User: A tryptophan sits among the strands of this target, the single-stranded DNA-binding protein from Pricia. How does a 72-residue minibinder fit there?

Target: MNAIKNRVQLIGNLGQDPEIVTLESGSKLARFSLATSDYYKNVKGEKVEDTQWHNIVAWGKTAEIVESYLTKGKQVAVEGKLIHRSYENTEGEKKYTTEIRCNELLMLGK

Starting binder: SPFSNSPMSDFLVNFLITKLIDFLKRRGGGGDDDDDDDDDDISMEDIIELMAIMAEQNPEKFRELLSILASA

Predicted structure:
């Protein structure tokens, strides 16, 4: 049983082609943005689209799959871990990122 | 490049800073493995290589990294 303390599942479409880094060790890092869209009606009855963008990061064999198969617009299901990172710069400002470290990836149609 | 001004570079800067600060808080406990619950599947060798790439391709960000580490 996988730990459920920190587990995210998203289905969406890539916003751009993935960014890939290949290290001399042969290890790969992949990063892409994933759009998830939801639709609702506002108080006037108008259909409104709510799109959220997620930073997806993959390492190793998962990154190889991303490099080989994923391009802009591709629909994919992602299962992974939500990671918040922050640091304080020399001026005392906190800098934040949020990403999902992809554990499992399933390509869906288009 | 991965350290140009891009979303990948934003991720990598934050990733490297936070990993290195965690390492320094353990006082460079070389070989001390009893507190490595990090789920990222990346070796220290890979981290060092990413630092070297940053130093070469974005020296300003690398100097900022070093300044933050020195104050930690």
């Amino acid at each position: 049983m996988n730990a459920i303390k920190n587990r995210v599942q998203l289905i969406g479409n890539l916003g751009q082609d993935p960014e890939i880094v290949t290290l001399e060790s042969g290890s790969k890092l992949a990063r892409f943005s994933l759009a998830t869209s939801d639709y609702y009606k506002n108080v006037k009855g108008e259909k409104v689209e709510d799109t959220q963008w997620h930073n997806i990061v993959a390492w190793g064999k998962t990154a190889e799959i991303v490099e080989s198969y994923l391009t802009k617009g591709k629909q994919v299901a992602v299962e992974g871990k939500l990671i918040h990172r922050s640091y304080e710069n020399t001026e005392g400002e906190k800098k934040y990122t949020t990403e999902i470290r992809c554990n499992e990836l399933l390509m869906l149609g288009k | 490049s991965p350290f140009s001004n891009s979303p990948m570079s934003d991720f990598l800067v934050n990733f490297l800073i936070t990993k290195l600060i965690d390492f320094l808080k353990r006082r460079g406990g070389g070989g001390d493995d009893d507190d490595d619950d990090d789920d990222d599947d990346i070796s220290m060798e890979d981290i060092i290589e990413l630092m070297a790439i940053m130093a070469e391709q974005n020296p300003e960000k690398f100097r900022e990294l070093l300044s933050i580490l020195a104050s930690a």

Expert: The binder's first helix and a loop meet that tryptophan, Trp59, while its aspartate run reaches target Arg101. All structures here are modelled, so every effect on binding is a prediction rather than a measurement. Each variant is built on, and compared with, the best design so far.

User: What does p.Phe15Asp + p.Asp32Tyr + p.Ile42Met do? Binder Phe15 rests on target Trp59 and Arg85, Ile42 on Trp59, and Asp32 has no steady partner.

Expert: The variant is a far poorer predicted binder, with no reliable placement. Putting a charge where a ring covered Trp59 may contribute.

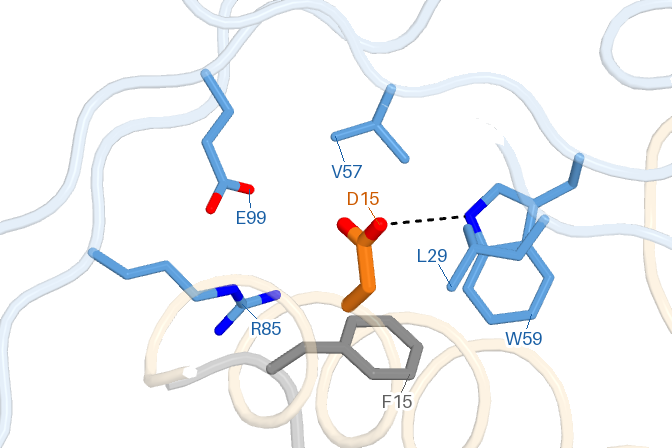
Replacement p.Phe15Asp near target Trp59 and Arg85, with the old side chain gray, the new one orange and target residues blue. Here and below, any dashes link polar atoms that lie close in one sampled model; the text counts only contacts that most of the models share.

User: And p.Leu12Phe + p.Phe15Asp + p.Asp40Tyr? Besides Phe15's contacts, binder Leu12 touches target Leu29, and Asp40 forms a salt bridge with Arg101.

Expert: Computed binding goes down sharply, and the pose is uncertain. The shared loss of Phe15 is a suspect, though it isn't isolated.

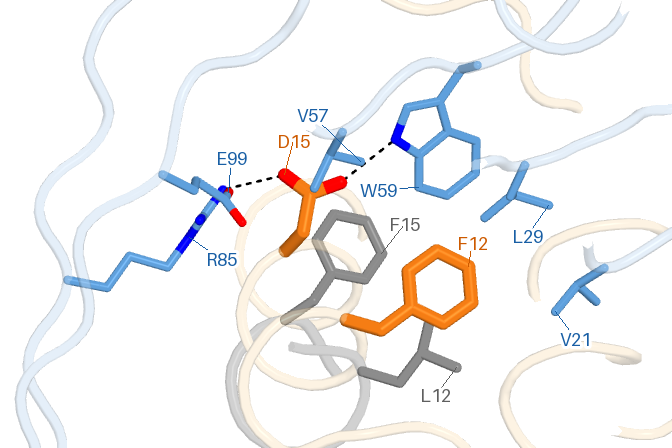
Replacements p.Phe15Asp + p.Leu12Phe near target Leu29, Trp59 and Arg85.

User: What about p.Lys19Leu + p.Asp39Glu? Binder Lys19 grazes target Arg85, and Asp39 has a backbone hydrogen bond with Arg101.

Expert: The modelled interaction gets much weaker. No dependable pose emerges to explain why.

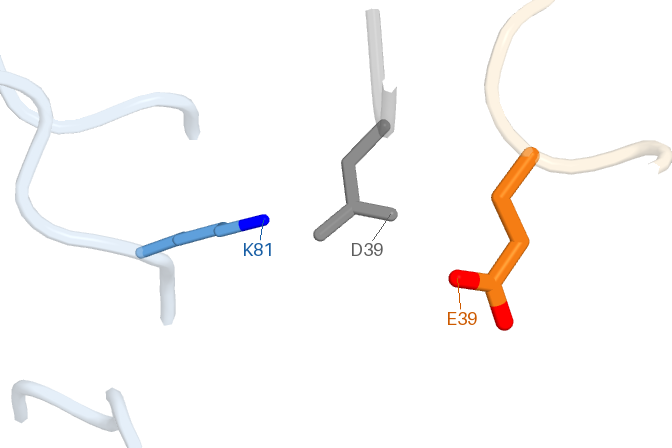
Replacement p.Asp39Glu near target Lys81, laid onto the earlier pose.

User: And p.Thr18Ala + p.Lys19Leu + p.Asp40Tyr? Binder Thr18 hydrogen-bonds to target Arg85, which Lys19 grazes, and Asp40 pairs with Arg101.

Expert: This is a better predicted binder, and all three replacements carry forward. Tyr40 lies against target Val57, Trp59 and Arg101 and hydrogen-bonds to Glu99. Ala18 nestles against Arg85 and Tyr87, while Leu19 still only grazes Arg85. The pose shifts, and binder Ser9 gains hydrogen bonds to target Glu19 and Arg31. Tyrosine plausibly suits this mixed patch by offering both a ring and a hydroxyl, but the credit belongs to the set.

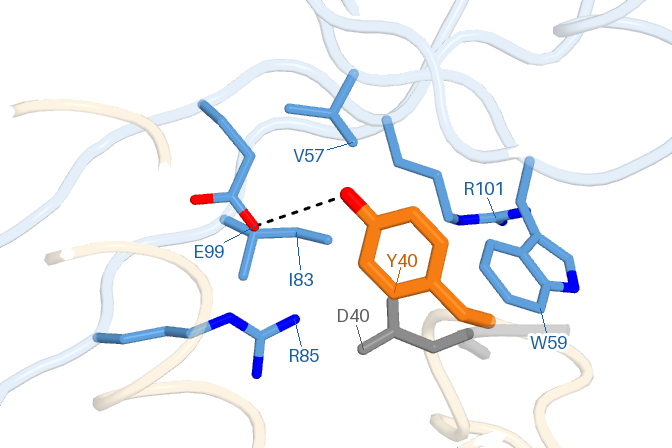
Replacement p.Asp40Tyr among target Val57, Trp59, Glu99 and Arg101.

User: How does p.Leu12Phe + p.Phe15Asp fare? Binder Leu12 now touches target Glu19, and Phe15 covers Leu29, Val57 and Glu99.

Expert: It is predicted to bind far more weakly. Phe12 reaches target Glu19, Val21, Leu29 and Arg31. Asp15 forms a salt bridge with Arg31 and a hydrogen bond with Asn55, but sits near the like-charged Glu99. Repulsion and lost nonpolar cover probably outweigh those gains.

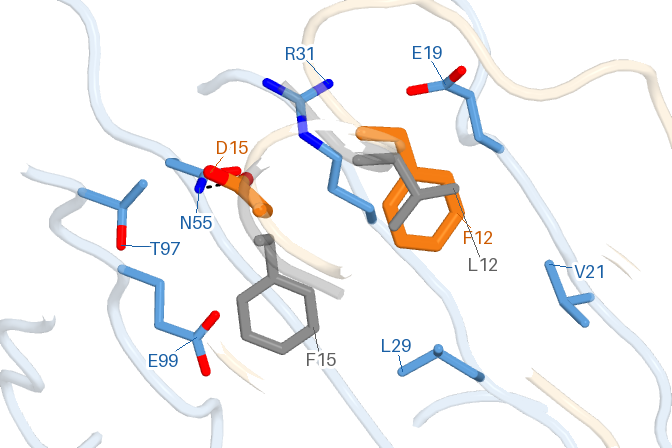
Replacements p.Phe15Asp + p.Leu12Phe near target Leu29, Arg31, Asn55 and Glu99.

User: And p.Leu12Asp + p.Asn14Gln? Binder Leu12 meets target Glu19, while Asn14 touches Thr97 and hydrogen-bonds to Tyr87 and the Tyr96 backbone.

Expert: The pair is predicted to destabilize the complex greatly, leaving no credible pose. Aspartate might repel Glu19, and the longer glutamine might fit less well.

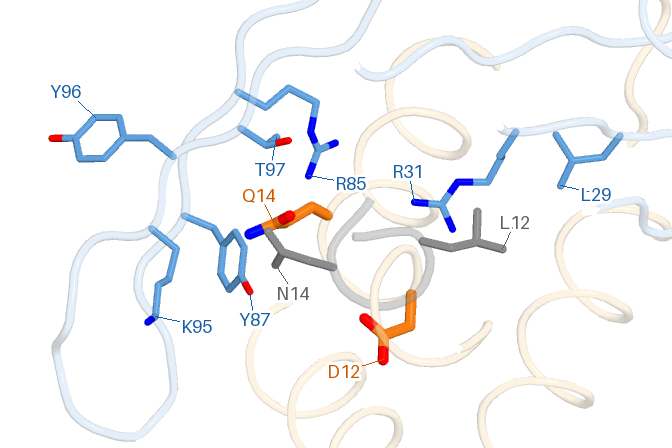
Replacements p.Asn14Gln + p.Leu12Asp near target Leu29, Tyr87, Tyr96 and Thr97.

User: What of p.Ser6Pro + p.Phe11Glu? Binder Ser6 lacks a steady contact, and Phe11 leans on target Arg31, Asn55 and Val57.

Expert: Computed binding stays about level, so neither is kept. Pro6 brushes target Ile20, and Glu11 hardly reaches Arg31. Binder Phe15 picks up target Trp59 and Leu12 picks up Arg31, perhaps compensating for the missing ring.

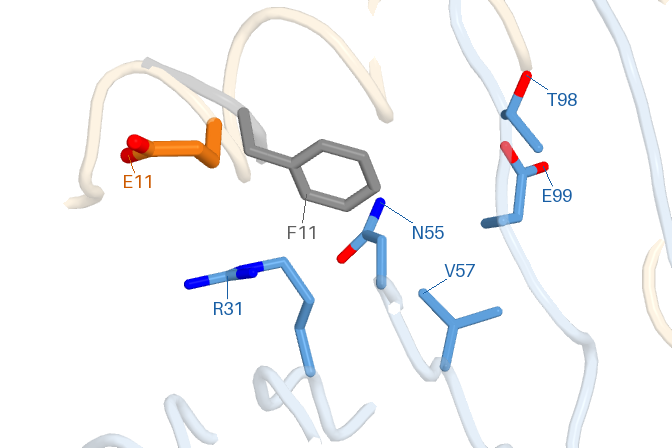
Replacement p.Phe11Glu near target Arg31, Asn55 and Val57.

User: And p.Ser9His + p.Ser67Asn? Binder Ser9 hydrogen-bonds to target Glu19 and Arg31, and Ser67 skims Thr90.

Expert: Computed binding goes down steeply, with no settled placement. Histidine may be too bulky for serine's niche, though either replacement could be responsible.

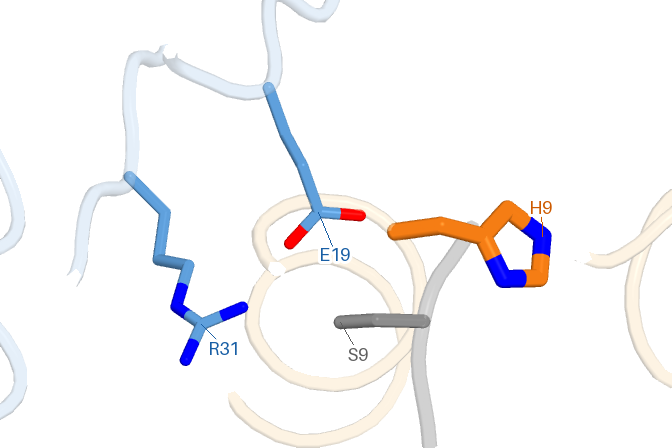
Replacement p.Ser9His near target Glu19 and Arg31, laid onto the earlier pose.

User: What happens with p.Phe11Pro + p.Phe15Asp + p.Asp39Glu? Both binder rings touch target Val57, while Asp39 pairs with Lys81 and Arg85, touches Ile83 and bonds to Arg101 through its backbone.

Expert: The modelled interaction gets weaker. Pro11 scarcely meets target Arg31, Asp15 again pairs with Arg31 close to Glu99, and Glu39 holds no steady contact. Glutamate keeps the charge, so aspartate's shorter reach may matter here.

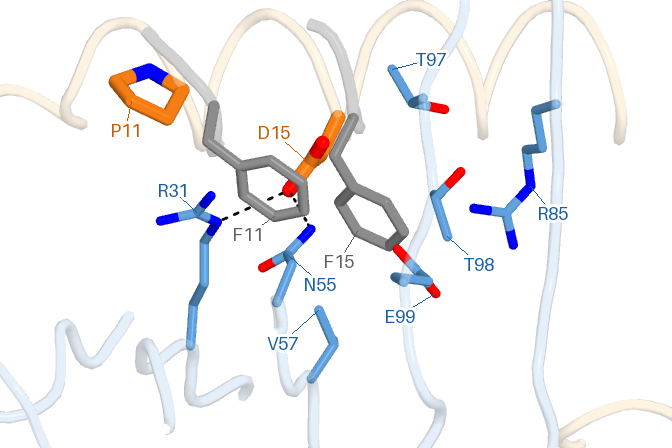
Replacements p.Phe15Asp + p.Phe11Pro near target Arg31, Asn55, Val57 and Glu99.

User: And p.Phe3His + p.Asp22Gln + p.Asp39Glu? Binder Phe3 has no regular partner, Asp22 pairs with target Arg85, and Asp39 with Lys81 and Arg85.

Expert: It is a much poorer predicted binder and cannot be placed with confidence. Disturbing both acidic partners of Arg85 is a plausible cause.

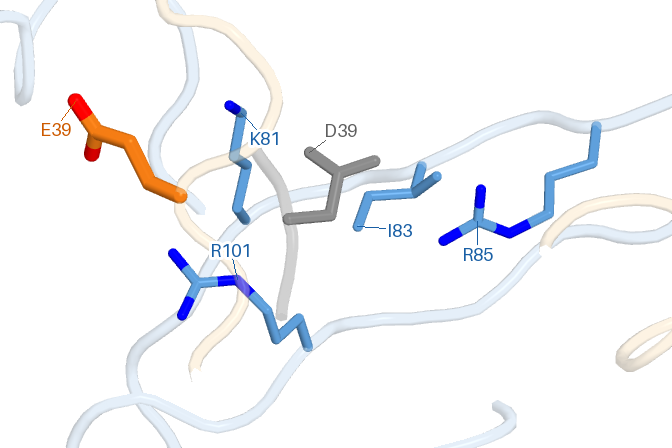
Replacement p.Asp39Glu near target Lys81, Ile83, Arg85 and Arg101, laid onto the earlier pose.

User: What about p.Leu16Phe + p.Leu50Ile? Binder Leu16 grazes target Leu29, and Leu50 rests on Leu23 and Trp59.

Expert: The variant is predicted to bind much more weakly, with no trustworthy pose. Both positions stay hydrophobic, so shape may be the issue, but no contacts confirm that.

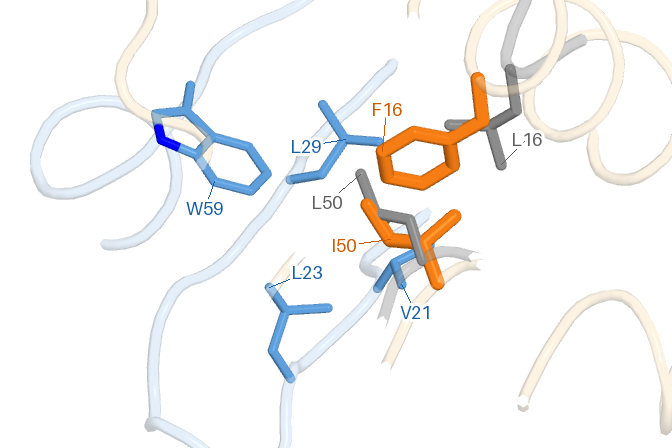
Replacements p.Leu50Ile + p.Leu16Phe near target Leu23, Leu29 and Trp59, laid onto the earlier pose.

User: And p.Ser4Val + p.Met8Leu? In the binder's opening loop, Ser4 has no steady contact and Met8 just reaches target Glu19.

Expert: The pair is predicted to stabilize the complex, and both carry forward. Val4 settles on target Val21, and Leu8 brushes Glu19 and Val21. Binder Phe3 gains a backbone-to-backbone hydrogen bond with target Thr22, and Asn5 bonds to the Pro18 backbone, although Ser9 loses Arg31. Valine favors extended chains and may help align the loop with this strand, but its effect isn't isolated.

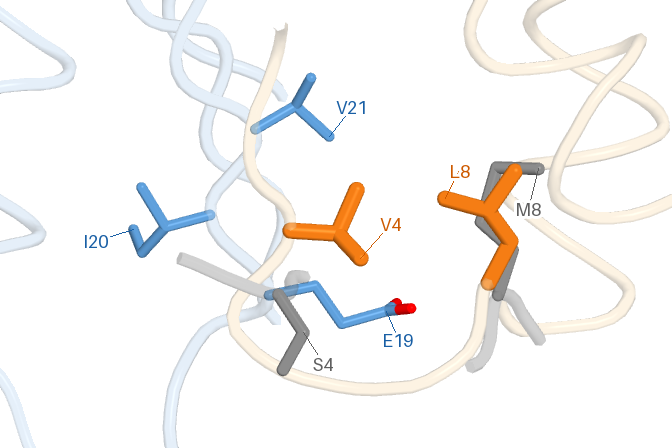
Replacements p.Ser4Val + p.Met8Leu near target Glu19, Ile20 and Val21, with the earlier binder laid onto the new pose.

User: How about p.Leu12Phe + p.Phe15Asp + p.Ile42Met? Binder Leu12 touches target Glu19, Phe15 covers Leu29, Val57 and Glu99, and Ile42 meets Trp59.

Expert: Computed binding goes down. Phe12 broadens its contacts and Met42 keeps Trp59. Asp15 bonds to target Asn55 but again lies near Glu99, likely a poor trade for the ring.

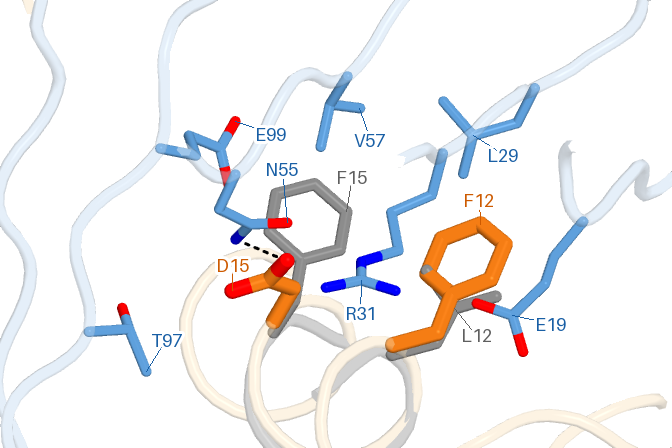
Replacements p.Phe15Asp + p.Leu12Phe near target Leu29, Asn55, Val57 and Glu99.

User: And p.Ser9Gly + p.Leu12Phe + p.Asp39Ala? Binder Ser9 and Leu12 contact target Glu19, and Asp39 holds Arg85 and Arg101.

Expert: This is a poorer predicted binder. Gly9 keeps only the backbone bond to Glu19, and Ala39 loses the Arg85 salt bridge and barely reaches Arg101. Phe12's wider packing apparently cannot offset these polar losses.

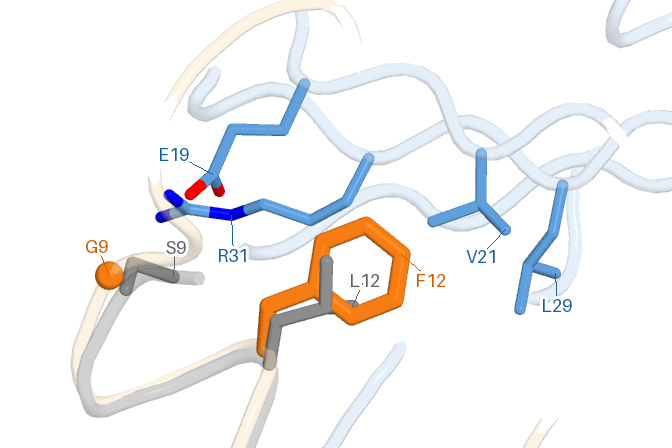
Replacements p.Leu12Phe + p.Ser9Gly near target Glu19, Val21, Leu29 and Arg31.

User: What does p.Asp10Lys + p.Leu12Phe do? Binder Asp10 has no steady partner, and Leu12 rests on target Glu19.

Expert: The modelled interaction gets far weaker. Lys10 finds no partner either, Phe12 adds target Leu29 and Arg31, and binder Phe11 loses Val57. These contacts don't explain so large a drop.

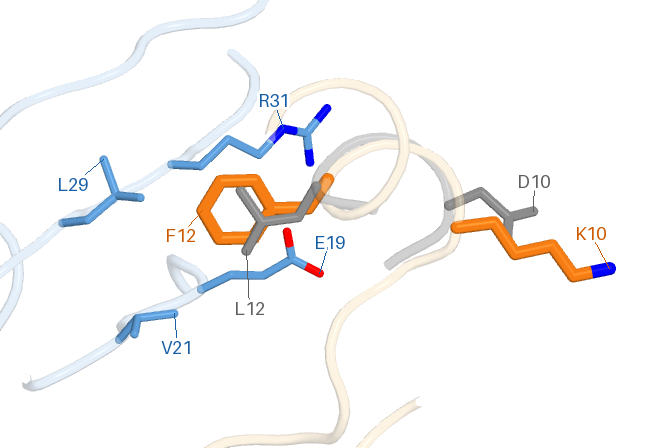
Replacements p.Leu12Phe + p.Asp10Lys near target Glu19, Leu29 and Arg31.

User: And p.Leu12Phe + p.Glu49Asp + p.Ile53Val? Binder Leu12 touches target Glu19, Glu49 lies on Leu23 and Glu24 and bonds to the Glu24 and Ser25 backbone, and Ile53 skims Val21 and Leu23.

Expert: Computed binding is essentially unchanged, and none is kept. Phe12 spreads out again, Asp49 loses both the Ser25 bond and the like-charge encounter with Glu24, and Val53 grazes only Val21. Phe12 thus seems tolerable, which casts suspicion on its earlier companions.

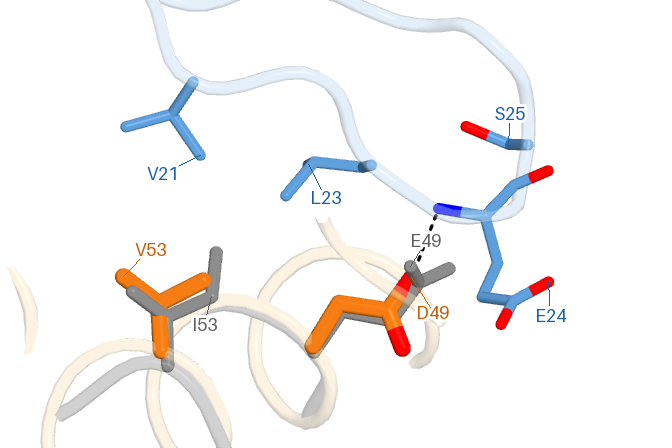
Replacements p.Glu49Asp + p.Ile53Val near target Val21, Leu23, Glu24 and Ser25.

User: What about p.Val4Ile + p.Phe15Gln? Binder Val4 sits on target Val21, and Phe15 on Leu29, Val57 and Glu99.

Expert: It is predicted to bind far more weakly, with no convincing pose. Glutamine is neutral, so losing the ring may matter apart from charge, although Ile4 could contribute.

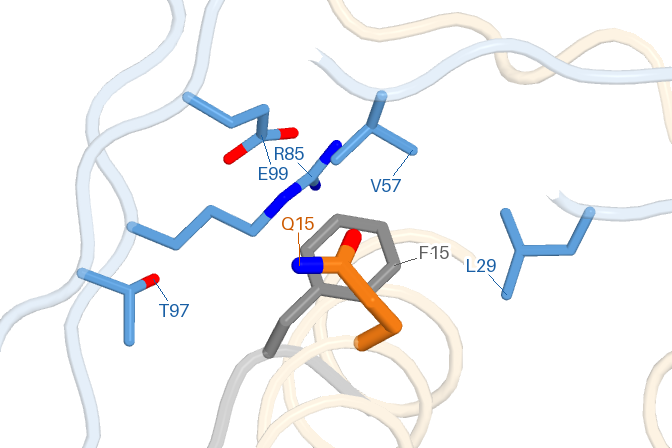
Replacement p.Phe15Gln near target Leu29, Val57 and Glu99, laid onto the earlier pose.

User: Which design is best overall?

Expert: The one carrying p.Ser4Val + p.Met8Leu + p.Thr18Ala + p.Lys19Leu + p.Asp40Tyr. It is predicted to bind far more tightly than the start, with a confidently modelled interface.

Final binder: SPFVNSPLSDFLVNFLIALLIDFLKRRGGGGDDDDDDDDYDISMEDIIELMAIMAEQNPEKFRELLSILASA

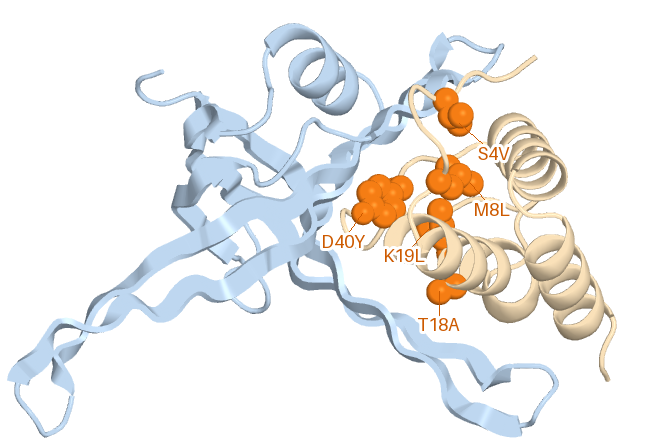
The whole final complex, with the target pale blue, the binder pale orange and side chains that differ from the start as orange spheres.

User: What does this target want from a binder?

Expert: The predictions favor aromatic cover at the center, with binder Phe15 over target Leu29 and Val57, and Tyr40 against Trp59 with a hydrogen bond to Glu99. They favor small Ala18 beside target Tyr87, and aspartates at binder positions 22 and 39 facing Arg85. Along the target strand from Glu19 to Thr22, they favor nonpolar Val4, backbone pairing and a small hydrogen-bonding Ser9.

They argue against polar side chains at binder position 15, lengthening or trimming Asp39, and probably positive charge at position 10. Positions 11 and 12 look more forgiving, though acid at 12 is suspect. Because the replacements come in groups, each preference remains an inference.